# Shaping a nanobody against Mlr0862

The surface this nanobody covers is mostly helical, with nonpolar side chains lying among polar and charged ones. It belongs to the Mlr0862 protein of an unclassified Aureimonas, and the sequence used may be a single domain.

Target: MVKKGFETDATIDDQATSLAIEGLSFVASDTVLFNRFLRLTGLELENLRDAAGEPAFLAGVLDFIIGDETTLEEFAAHAGVRPQDVAAARRAFGTDYAESFS

Starting nanobody: QVQLQESGGGLVQAGGSLRLSCAASGGISNINLMGWFRQAPGKEREFVAASISDIDITYYADSVRGRFTISRDNAKNTVYLEMNSLKPEDTAVYYCAAINIDRRLLLLGEPNKFWGQGTQVTVSS

Predicted starting complex, target first:
């Protein structure tokens, strides 16, 4: 049986979390995207690990991906999902996290 | 093609410890995300832990946080799951997973996500 990465029968919260983790891996794998992500979030490598422990961080990763149509389309294809599935995953984190980046 | 082999499962008493290993072989130069999932009988597969090696970041499911530790040995292309304070509800088949980030695989229609065969962990009371 062939299973798609993080697209299994996990709960909605697990699915959203897994997709966001995959999103971070995707962004980190591209130097241009990663540098832009760090600049937009005000983070540096030495404090990234502490920031990554916060639930708002993963929501912010999804926001970064969604905020650029080309990035969103490439990530969705990489993850084997539709762009609207990425948006749905972001909504599963709730709206409170959006205020963390304002 | 990436192949993943889990080991280290077994039977252990509640409160005990186990260490799982997952060795990757084949096309491994572009794998930056490795992790663990588990599936108990009659339940959906659930996320356990993940490691993103490029930025040295780890994530854990709430149910295992503080008890399990994921680590990676890049020289051996191996990820580990140290499981402590085991509970009967940790009983499951544990699967290793890896994602190859080579975008050329998408253009060629090749798989970029890989799973091991699983290793059984049984925690008795």
């Amino acid at each position: 049986m062939v299973k798609k990465g993080f697209e299994t029968d996990a709960t909605i919260d697990d699915q959203a979390t897994s997709l966001a983790i995959e999103g971070l891996s995707f962004v980190a794998s591209d130097t241009v995207l990663f540098n832009r992500f760090l600049r937009l979030t005000g983070l540096e490598l030495e404090n990234l690990r502490d920031a990554a422990g916060e639930p708002a961080f993963l929501a912010g990763v999804l926001d970064f991906i969604i905020g650029d149509e080309t990035t969103l389309e490439e990530f969705a294809a990489h993850a084997g999902v539709r762009p609207q599935d990425v948006a749905a995953a972001r909504r599963a984190f709730g709206t409170d996290y959006a205020e963390s980046f304002s | 093609q990436v192949q993943l082999q889990e080991s280290g499962g077994g039977l252990v008493q509640a409160g005990g410890s186990l260490r799982l290993s997952c060795a990757a072989s084949g096309g491994i130069s572009n794998i930056n995300l490795m992790g663990w999932f588990r599936q108990a009988p009659g339940k959906e597969r659930e996320f356990v832990a993940a490691s993103i090696s490029d930025i040295d970041i780890t994530y854990y499911a709430d149910s295992v946080r503080g008890r399990f530790t994921i680590s990676r040995d890049n020289a051996k292309n191996t990820v580990y799951l140290e499981m402590n304070s085991l509970k009967p509800e940790d009983t499951a088949v544990y699967y290793c997973a890896a994602i190859n980030i080579d975008r050329r695989l998408l253009l060629l229609g090749e798989p970029n996500k890989f799973w091991g065969q699983g290793t059984q962990v049984t925690v008795s009371s």

All structures and binding effects here are computed, and none has been measured. Numbering runs sequentially along each chain, without an antibody scheme. Each step alters the incumbent, the best binder so far, and its replacements carry forward only if the variant ranks better.

## Step 1: N112A

Q: What does N112A do in CDR3, the nanobody's third binding loop?

A: It is predicted to be neutral. Asn112 hydrogen-bonds to the target's His78, including its backbone, while alanine only rests against it. Those bonds seem dispensable, though new framework contacts may compensate.

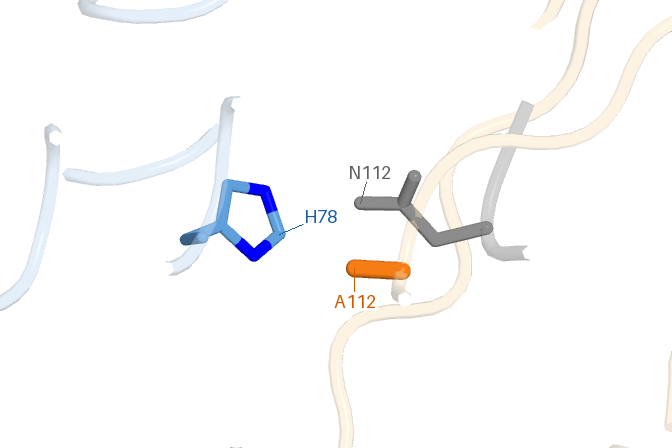
N112A beside target His78, with the old side chain gray, the new one orange and target residues blue. Here and below, any dashes link polar atoms that lie close in one sampled model; the text goes by what most predictions agree on, which may be fewer bonds.

## Step 2: Y59W

Q: How does a larger ring fare in CDR2, with Y59W?

A: It is predicted to impair binding severely. Tyr59 lies against the target's Ile21, Leu24, Ala52 and Leu58 and hydrogen-bonds to the Ala52 backbone. Tryptophan yields no reliable complex, perhaps because it is bulkier and lacks the hydroxyl.

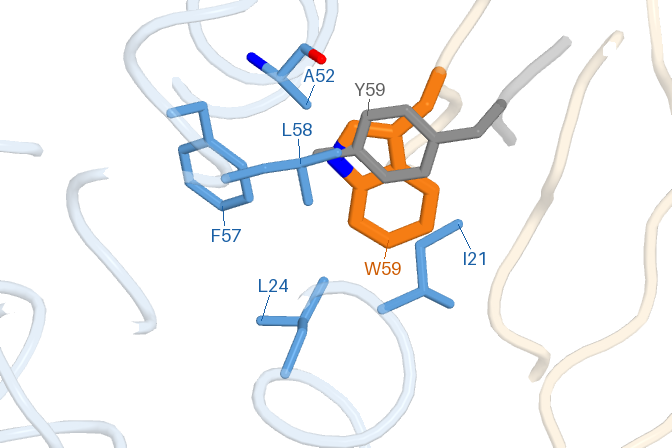
Y59W among target Ile21, Leu24, Ala52, Phe57 and Leu58.

## Step 3: L33R/Y59N

Q: What follows from L33R/Y59N, spanning CDR1 and CDR2?

A: The variant ranks far worse, and its placement is uncertain. Leu33 had touched the target's Ile21, Glu22 and Ser25. Both replacements trade nonpolar surface for polar groups, and either could be responsible.

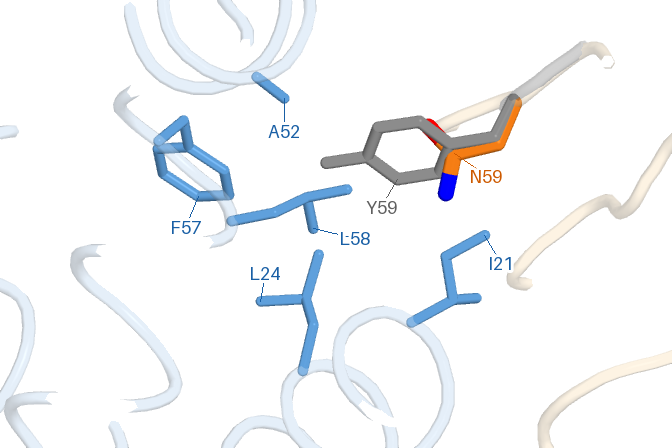
Y59N, overlaid on the earlier pose, near target Ile21, Leu24, Ala52 and Leu58.

## Step 4: I99V

Q: Does trimming a methylene from CDR3 with I99V matter?

A: Yes, it is predicted to improve binding, and Val99 enters the incumbent. Ile99 presses on the target's Glu22, whereas valine only grazes Glu22 and His78. Less nonpolar bulk beside a carboxylate may help, but the contacts do not settle the reason.

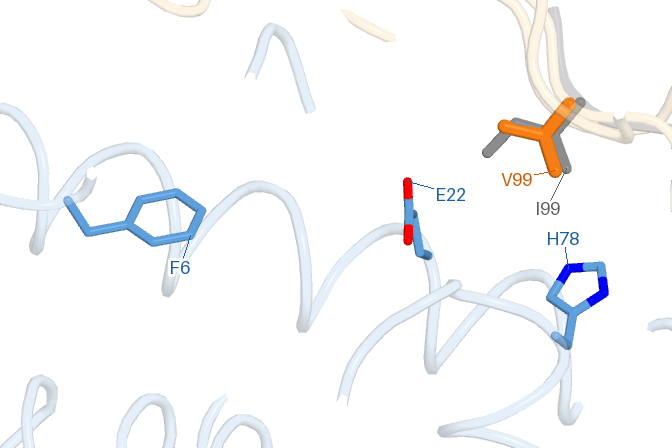
I99V near target Phe6, Glu22 and His78.

## Step 5: Y59F/R103L

Q: What happens with Y59F/R103L, in CDR2 and CDR3?

A: Binding is predicted to weaken sharply, and no dependable pose emerges. Phenylalanine lacks the hydroxyl of Tyr59, while leucine cannot replace the salt bridges from Arg103 to the target's Asp30 and Glu74. This step cannot separate the losses.

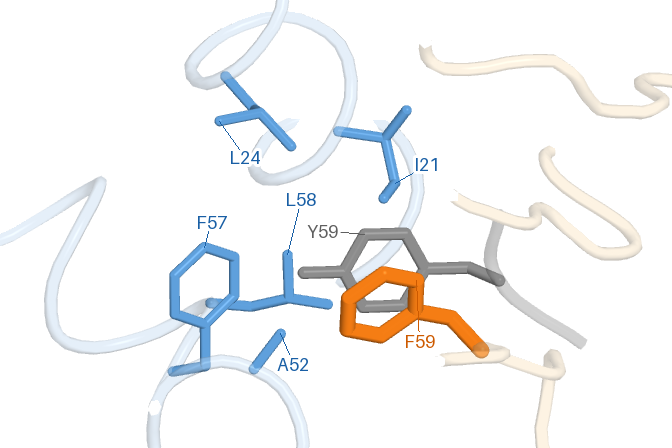
Y59F among target Ile21, Leu24, Ala52, Phe57 and Leu58.

## Step 6: I101Y

Q: How does CDR3 take an aromatic ring, with I101Y?

A: The variant is predicted to bind better and becomes the incumbent. Ile101 touches the target's Ser29 and His78. Tyrosine also covers Ser25 and Phe26 and hydrogen-bonds to the Glu22 backbone. The broader fit plausibly outweighs the lost hydrogen bonds between binder Asn32 and target Ser25.

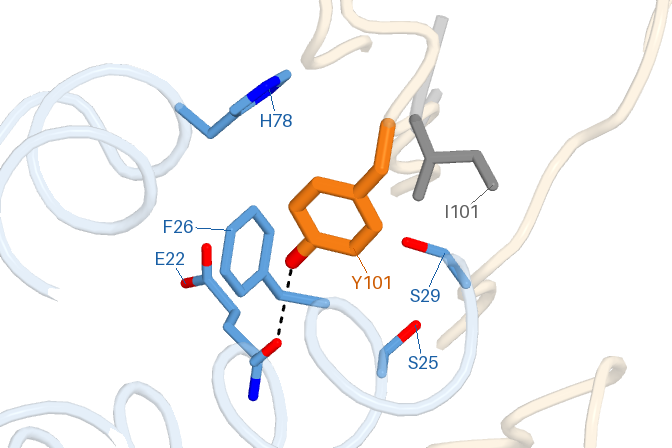
I101Y against target Glu22, Ser25, Phe26, Ser29 and His78.

## Step 7: Y101F/R103H

Q: And Y101F/R103H, both in CDR3?

A: This pair is predicted to be strongly deleterious, leaving no trustworthy pose. Phenylalanine lacks the hydroxyl for bonding to the target's Glu22, and histidine, short and mostly uncharged, is a poor substitute for arginine beside Asp30 and Glu74. Either change might contribute.

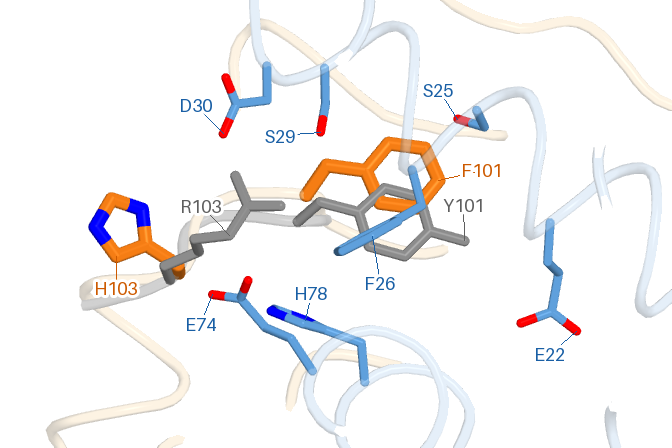
Y101F/R103H, overlaid on the earlier pose, near target Glu22, Phe26, Asp30, Glu74 and His78.

## Step 8: Y59M

Q: What about a flexible nonpolar chain in CDR2, with Y59M?

A: It ranks worse. Methionine keeps the target's Ile21, Leu24 and Ala52 but gives up Leu58 and the backbone hydrogen bond, and binder Ile55 loses target Leu48. Nonpolar character alone seems insufficient.

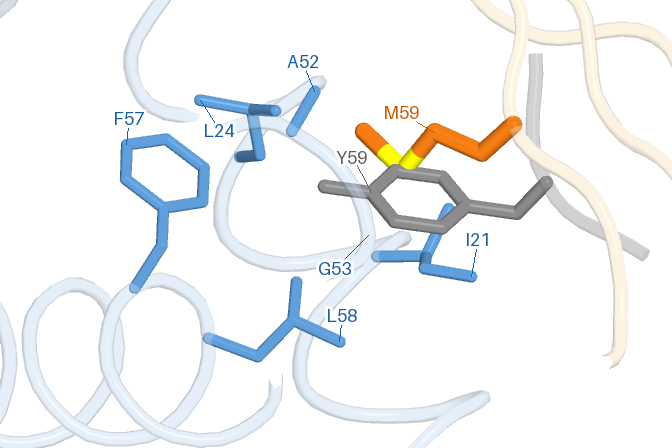
Y59M among target Ile21, Leu24, Ala52 and Leu58.

## Step 9: Y59E

Q: How does an acid do there, with Y59E?

A: It is predicted to bind far worse. Glutamate reaches the target's Ile21, Ala52 and Leu58 but loses Leu24 and the hydrogen bond. A carboxylate cannot donate to a backbone carbonyl, and is probably costly to bury here.

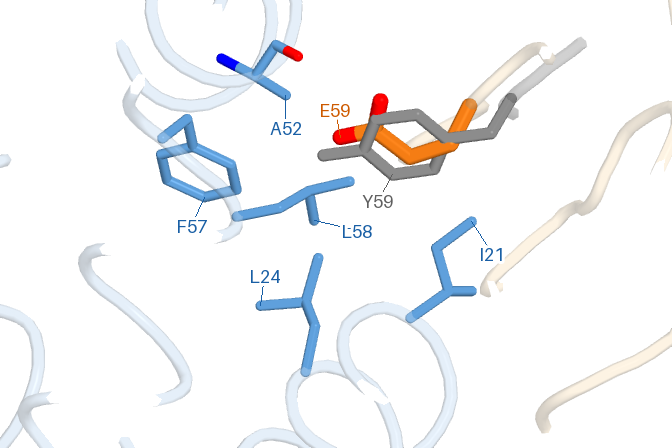
Y59E among target Ile21, Leu24, Ala52 and Leu58.

## Step 10: I52N/D56Y

Q: What comes of I52N/D56Y, both in CDR2?

A: Together they are predicted to impair binding greatly. Ile52 sits on the target's Leu24 and Ser25; asparagine hydrogen-bonds to Ser25 but abandons Leu24. Asp56 holds the target's Arg49 by a salt bridge and a backbone hydrogen bond, while tyrosine merely brushes it. Binder Tyr59 also loses its hydrogen bond, so the damage may spread through the loop.

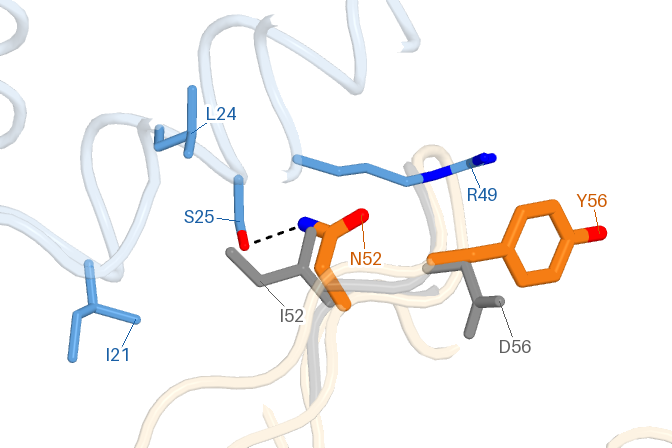
I52N/D56Y with target Ile21, Leu24, Ser25 and Arg49.

## Step 11: L106I

Q: Does moving a branch point in CDR3 with L106I register?

A: The variant ranks about the same. Leu106 contacts the target's Ala77 and His78, and isoleucine keeps only His78, suggesting that the Ala77 contact matters little.

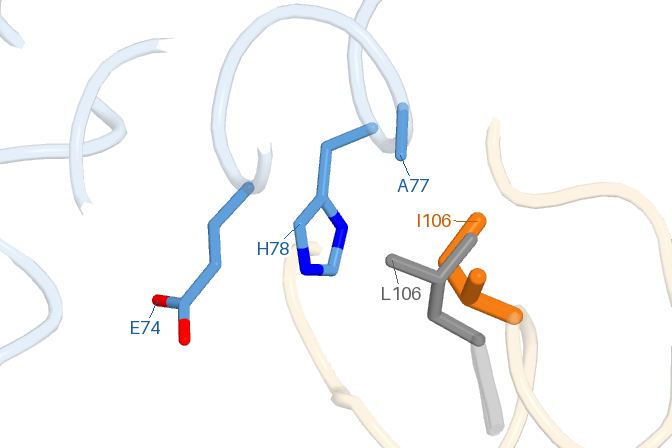
L106I near target Glu74, Ala77 and His78.

## Step 12: R103L

Q: What does R103L do on its own?

A: It is predicted to weaken binding drastically. The salt bridges to the target's Asp30 and Glu74 vanish, leucine finds no stable partner, and the nanobody shifts position. Arginine's charge probably anchors CDR3. Its loss could account for step 5, leaving Y59F unresolved.

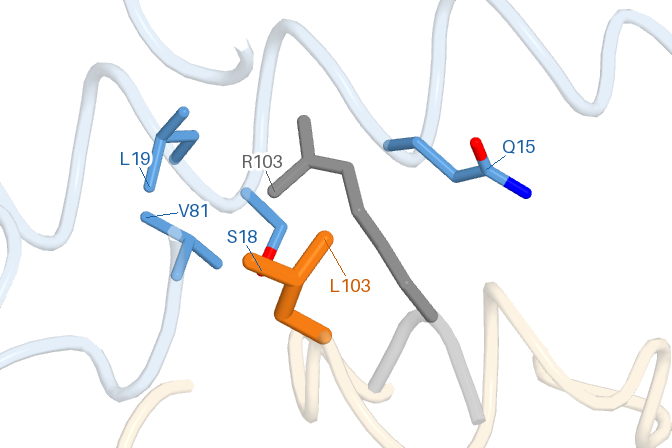
R103L, with the earlier binder overlaid on the variant's pose, near target Gln15, Ser18, Leu19 and Val81.

## Step 13: I52M

Q: How does CDR2 respond to I52M?

A: The design ranks much worse. Methionine retains the target's Leu24 and Ser25 and adds Ile21, so the contacts do not explain the drop. Isoleucine's compact, branched shape may matter.

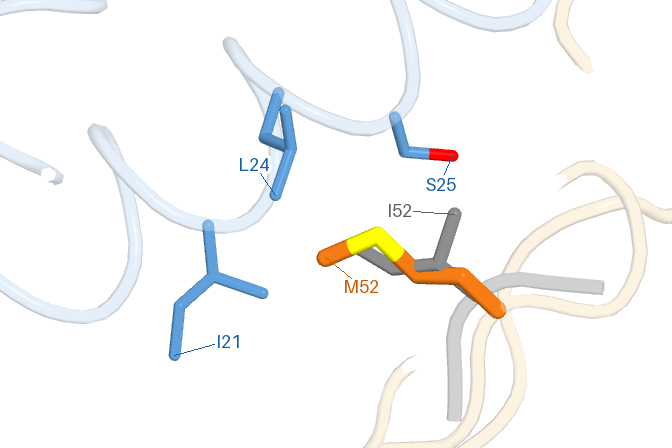
I52M beside target Ile21, Leu24 and Ser25.

## Step 14: Y101N/L106R

Q: What if CDR3 becomes more polar, with Y101N/L106R?

A: The combination is predicted to be neutral. Asn101 loses the target's Glu22 and Phe26 but hydrogen-bonds to Ser25 and His78, while Arg106 touches only Ala77. New polar bonds may make up for the missing ring.

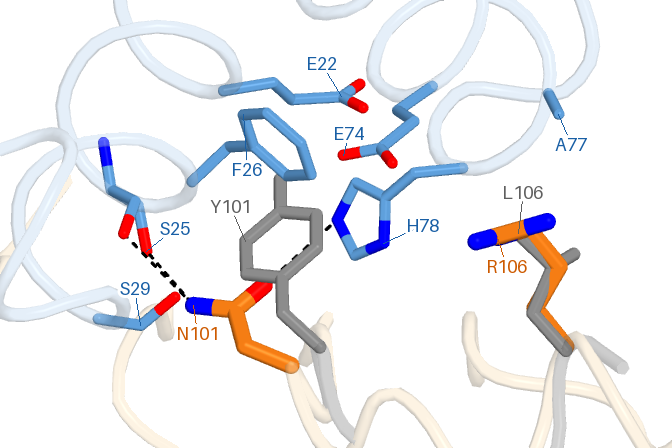
Y101N/L106R near target Ser25, Phe26, Ser29, Ala77 and His78.

## Step 15: Y59K

Q: How does a positive charge fare in CDR2, with Y59K?

A: It is predicted to be highly deleterious. Lysine preserves the hydrogen bond to the target's Ala52 backbone and touches Ile21 and Leu58, but no longer packs against Leu24 or Ala52. The bond alone appears insufficient when a charged chain replaces the ring.

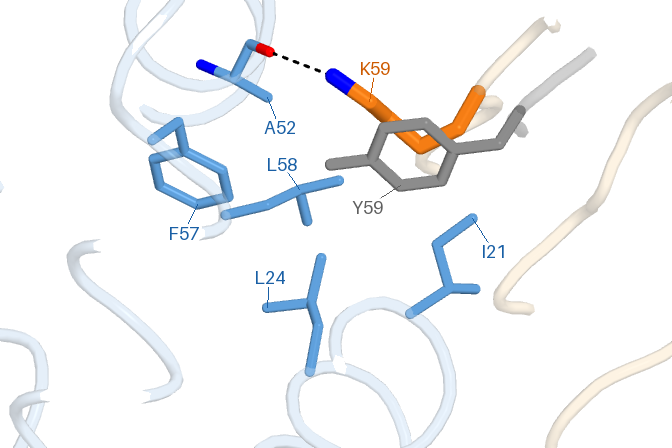
Y59K among target Ile21, Leu24, Ala52 and Leu58.

## Step 16: D56E/Y101Q

Q: What results from D56E/Y101Q, in CDR2 and CDR3?

A: Predicted binding is essentially unchanged. Glu56 keeps the backbone hydrogen bond to the target's Arg49 without the salt bridge. Gln101 hydrogen-bonds to the target's Ser25 and lies along Phe26 and Ser29. Both positions seem to have some latitude, unless the effects cancel.

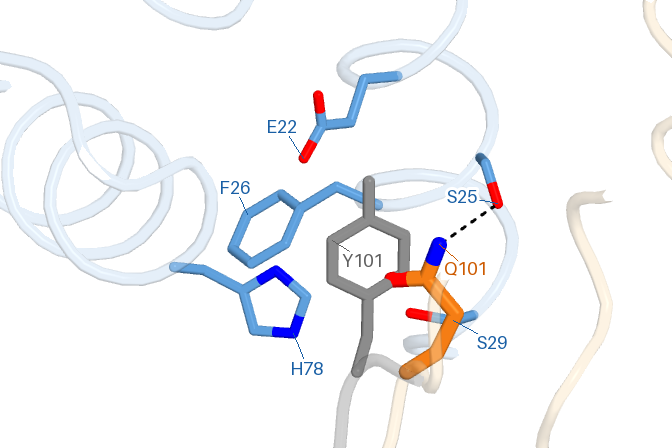
Y101Q near target Glu22, Ser25, Phe26, Ser29 and His78.

## Step 17: K113Y

Q: What does K113Y do at the end of CDR3?

A: The variant is predicted to bind much worse. Lys113 forms a salt bridge with the target's Glu22 and hydrogen-bonds to the Ala79 backbone. Tyrosine hydrogen-bonds to both and reaches Lys4, Gly5 and His78, but carries no charge. Extra contacts apparently cannot replace the ion pair.

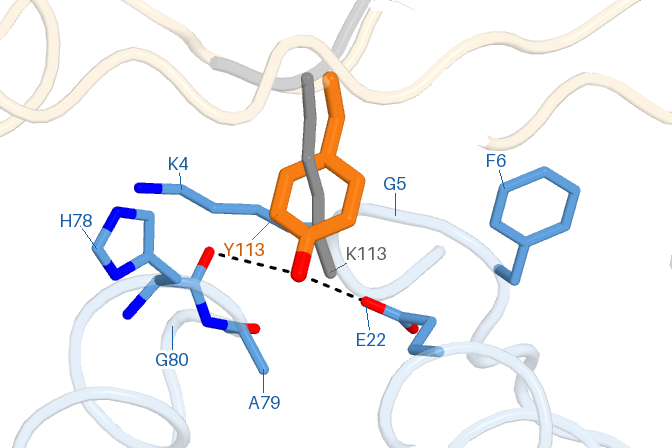
K113Y near target Lys4, Gly5, Glu22, His78 and Ala79.

## Step 18: N100T/Y101F

Q: How do the CDR3 neighbors N100T/Y101F fare?

A: They are predicted to strengthen binding and join the incumbent. Asn100 skims the target's His78, and threonine makes no lasting contact. Phe101 loses the hydrogen bond to target Glu22 but packs on it, along with Ser25, Phe26, Ser29 and His78. Binder Asn32 regains a hydrogen bond to Ser25. Neither replacement can be credited alone, but phenylalanine's acceptance here points toward R103H as the problem in step 7.

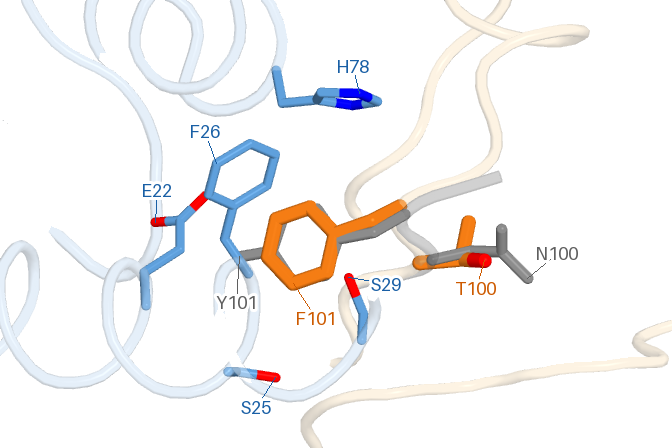
N100T/Y101F near target Glu22, Ser25, Phe26, Ser29 and His78.

## The resulting design

The best design carries I99V/N100T/I101F relative to the start. It ranks far better than the starting nanobody, and its interface is modelled with confidence.

Final nanobody: QVQLQESGGGLVQAGGSLRLSCAASGGISNINLMGWFRQAPGKEREFVAASISDIDITYYADSVRGRFTISRDNAKNTVYLEMNSLKPEDTAVYYCAAVTFDRRLLLLGEPNKFWGQGTQVTVSS

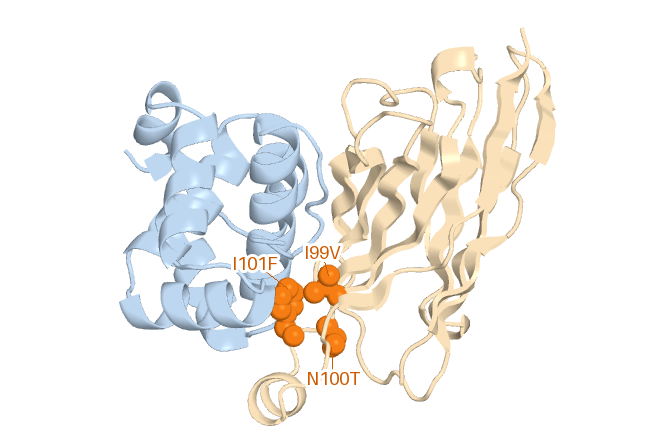
The whole final complex, with the target pale blue, the binder pale orange and changed side chains as orange spheres.

## What this target wants

The predictions favor tyrosine at binder position 59, where it both covers the target's nonpolar Ile21, Leu24, Ala52 and Leu58 and bonds to the backbone. Nearby, they favor isoleucine at 52, against target Leu24. They also favor positive charges in the binder: Arg103 facing target Glu74, and Lys113 facing Glu22.

In CDR3, the preferred combination is the smaller valine at 99, threonine at 100 and an aromatic ring at 101, spread between the target's Glu22 and His78. Amides at 101 are tolerated in the pairs tried, and positions 106 and 112 appear forgiving. Position 56 accepts either acid opposite target Arg49 in the variants tested.

The models argue against charge or extra bulk at binder position 59, methionine at 52 or 59, and removing the charge at 103 or 113, even when the new side chain touches more of the target.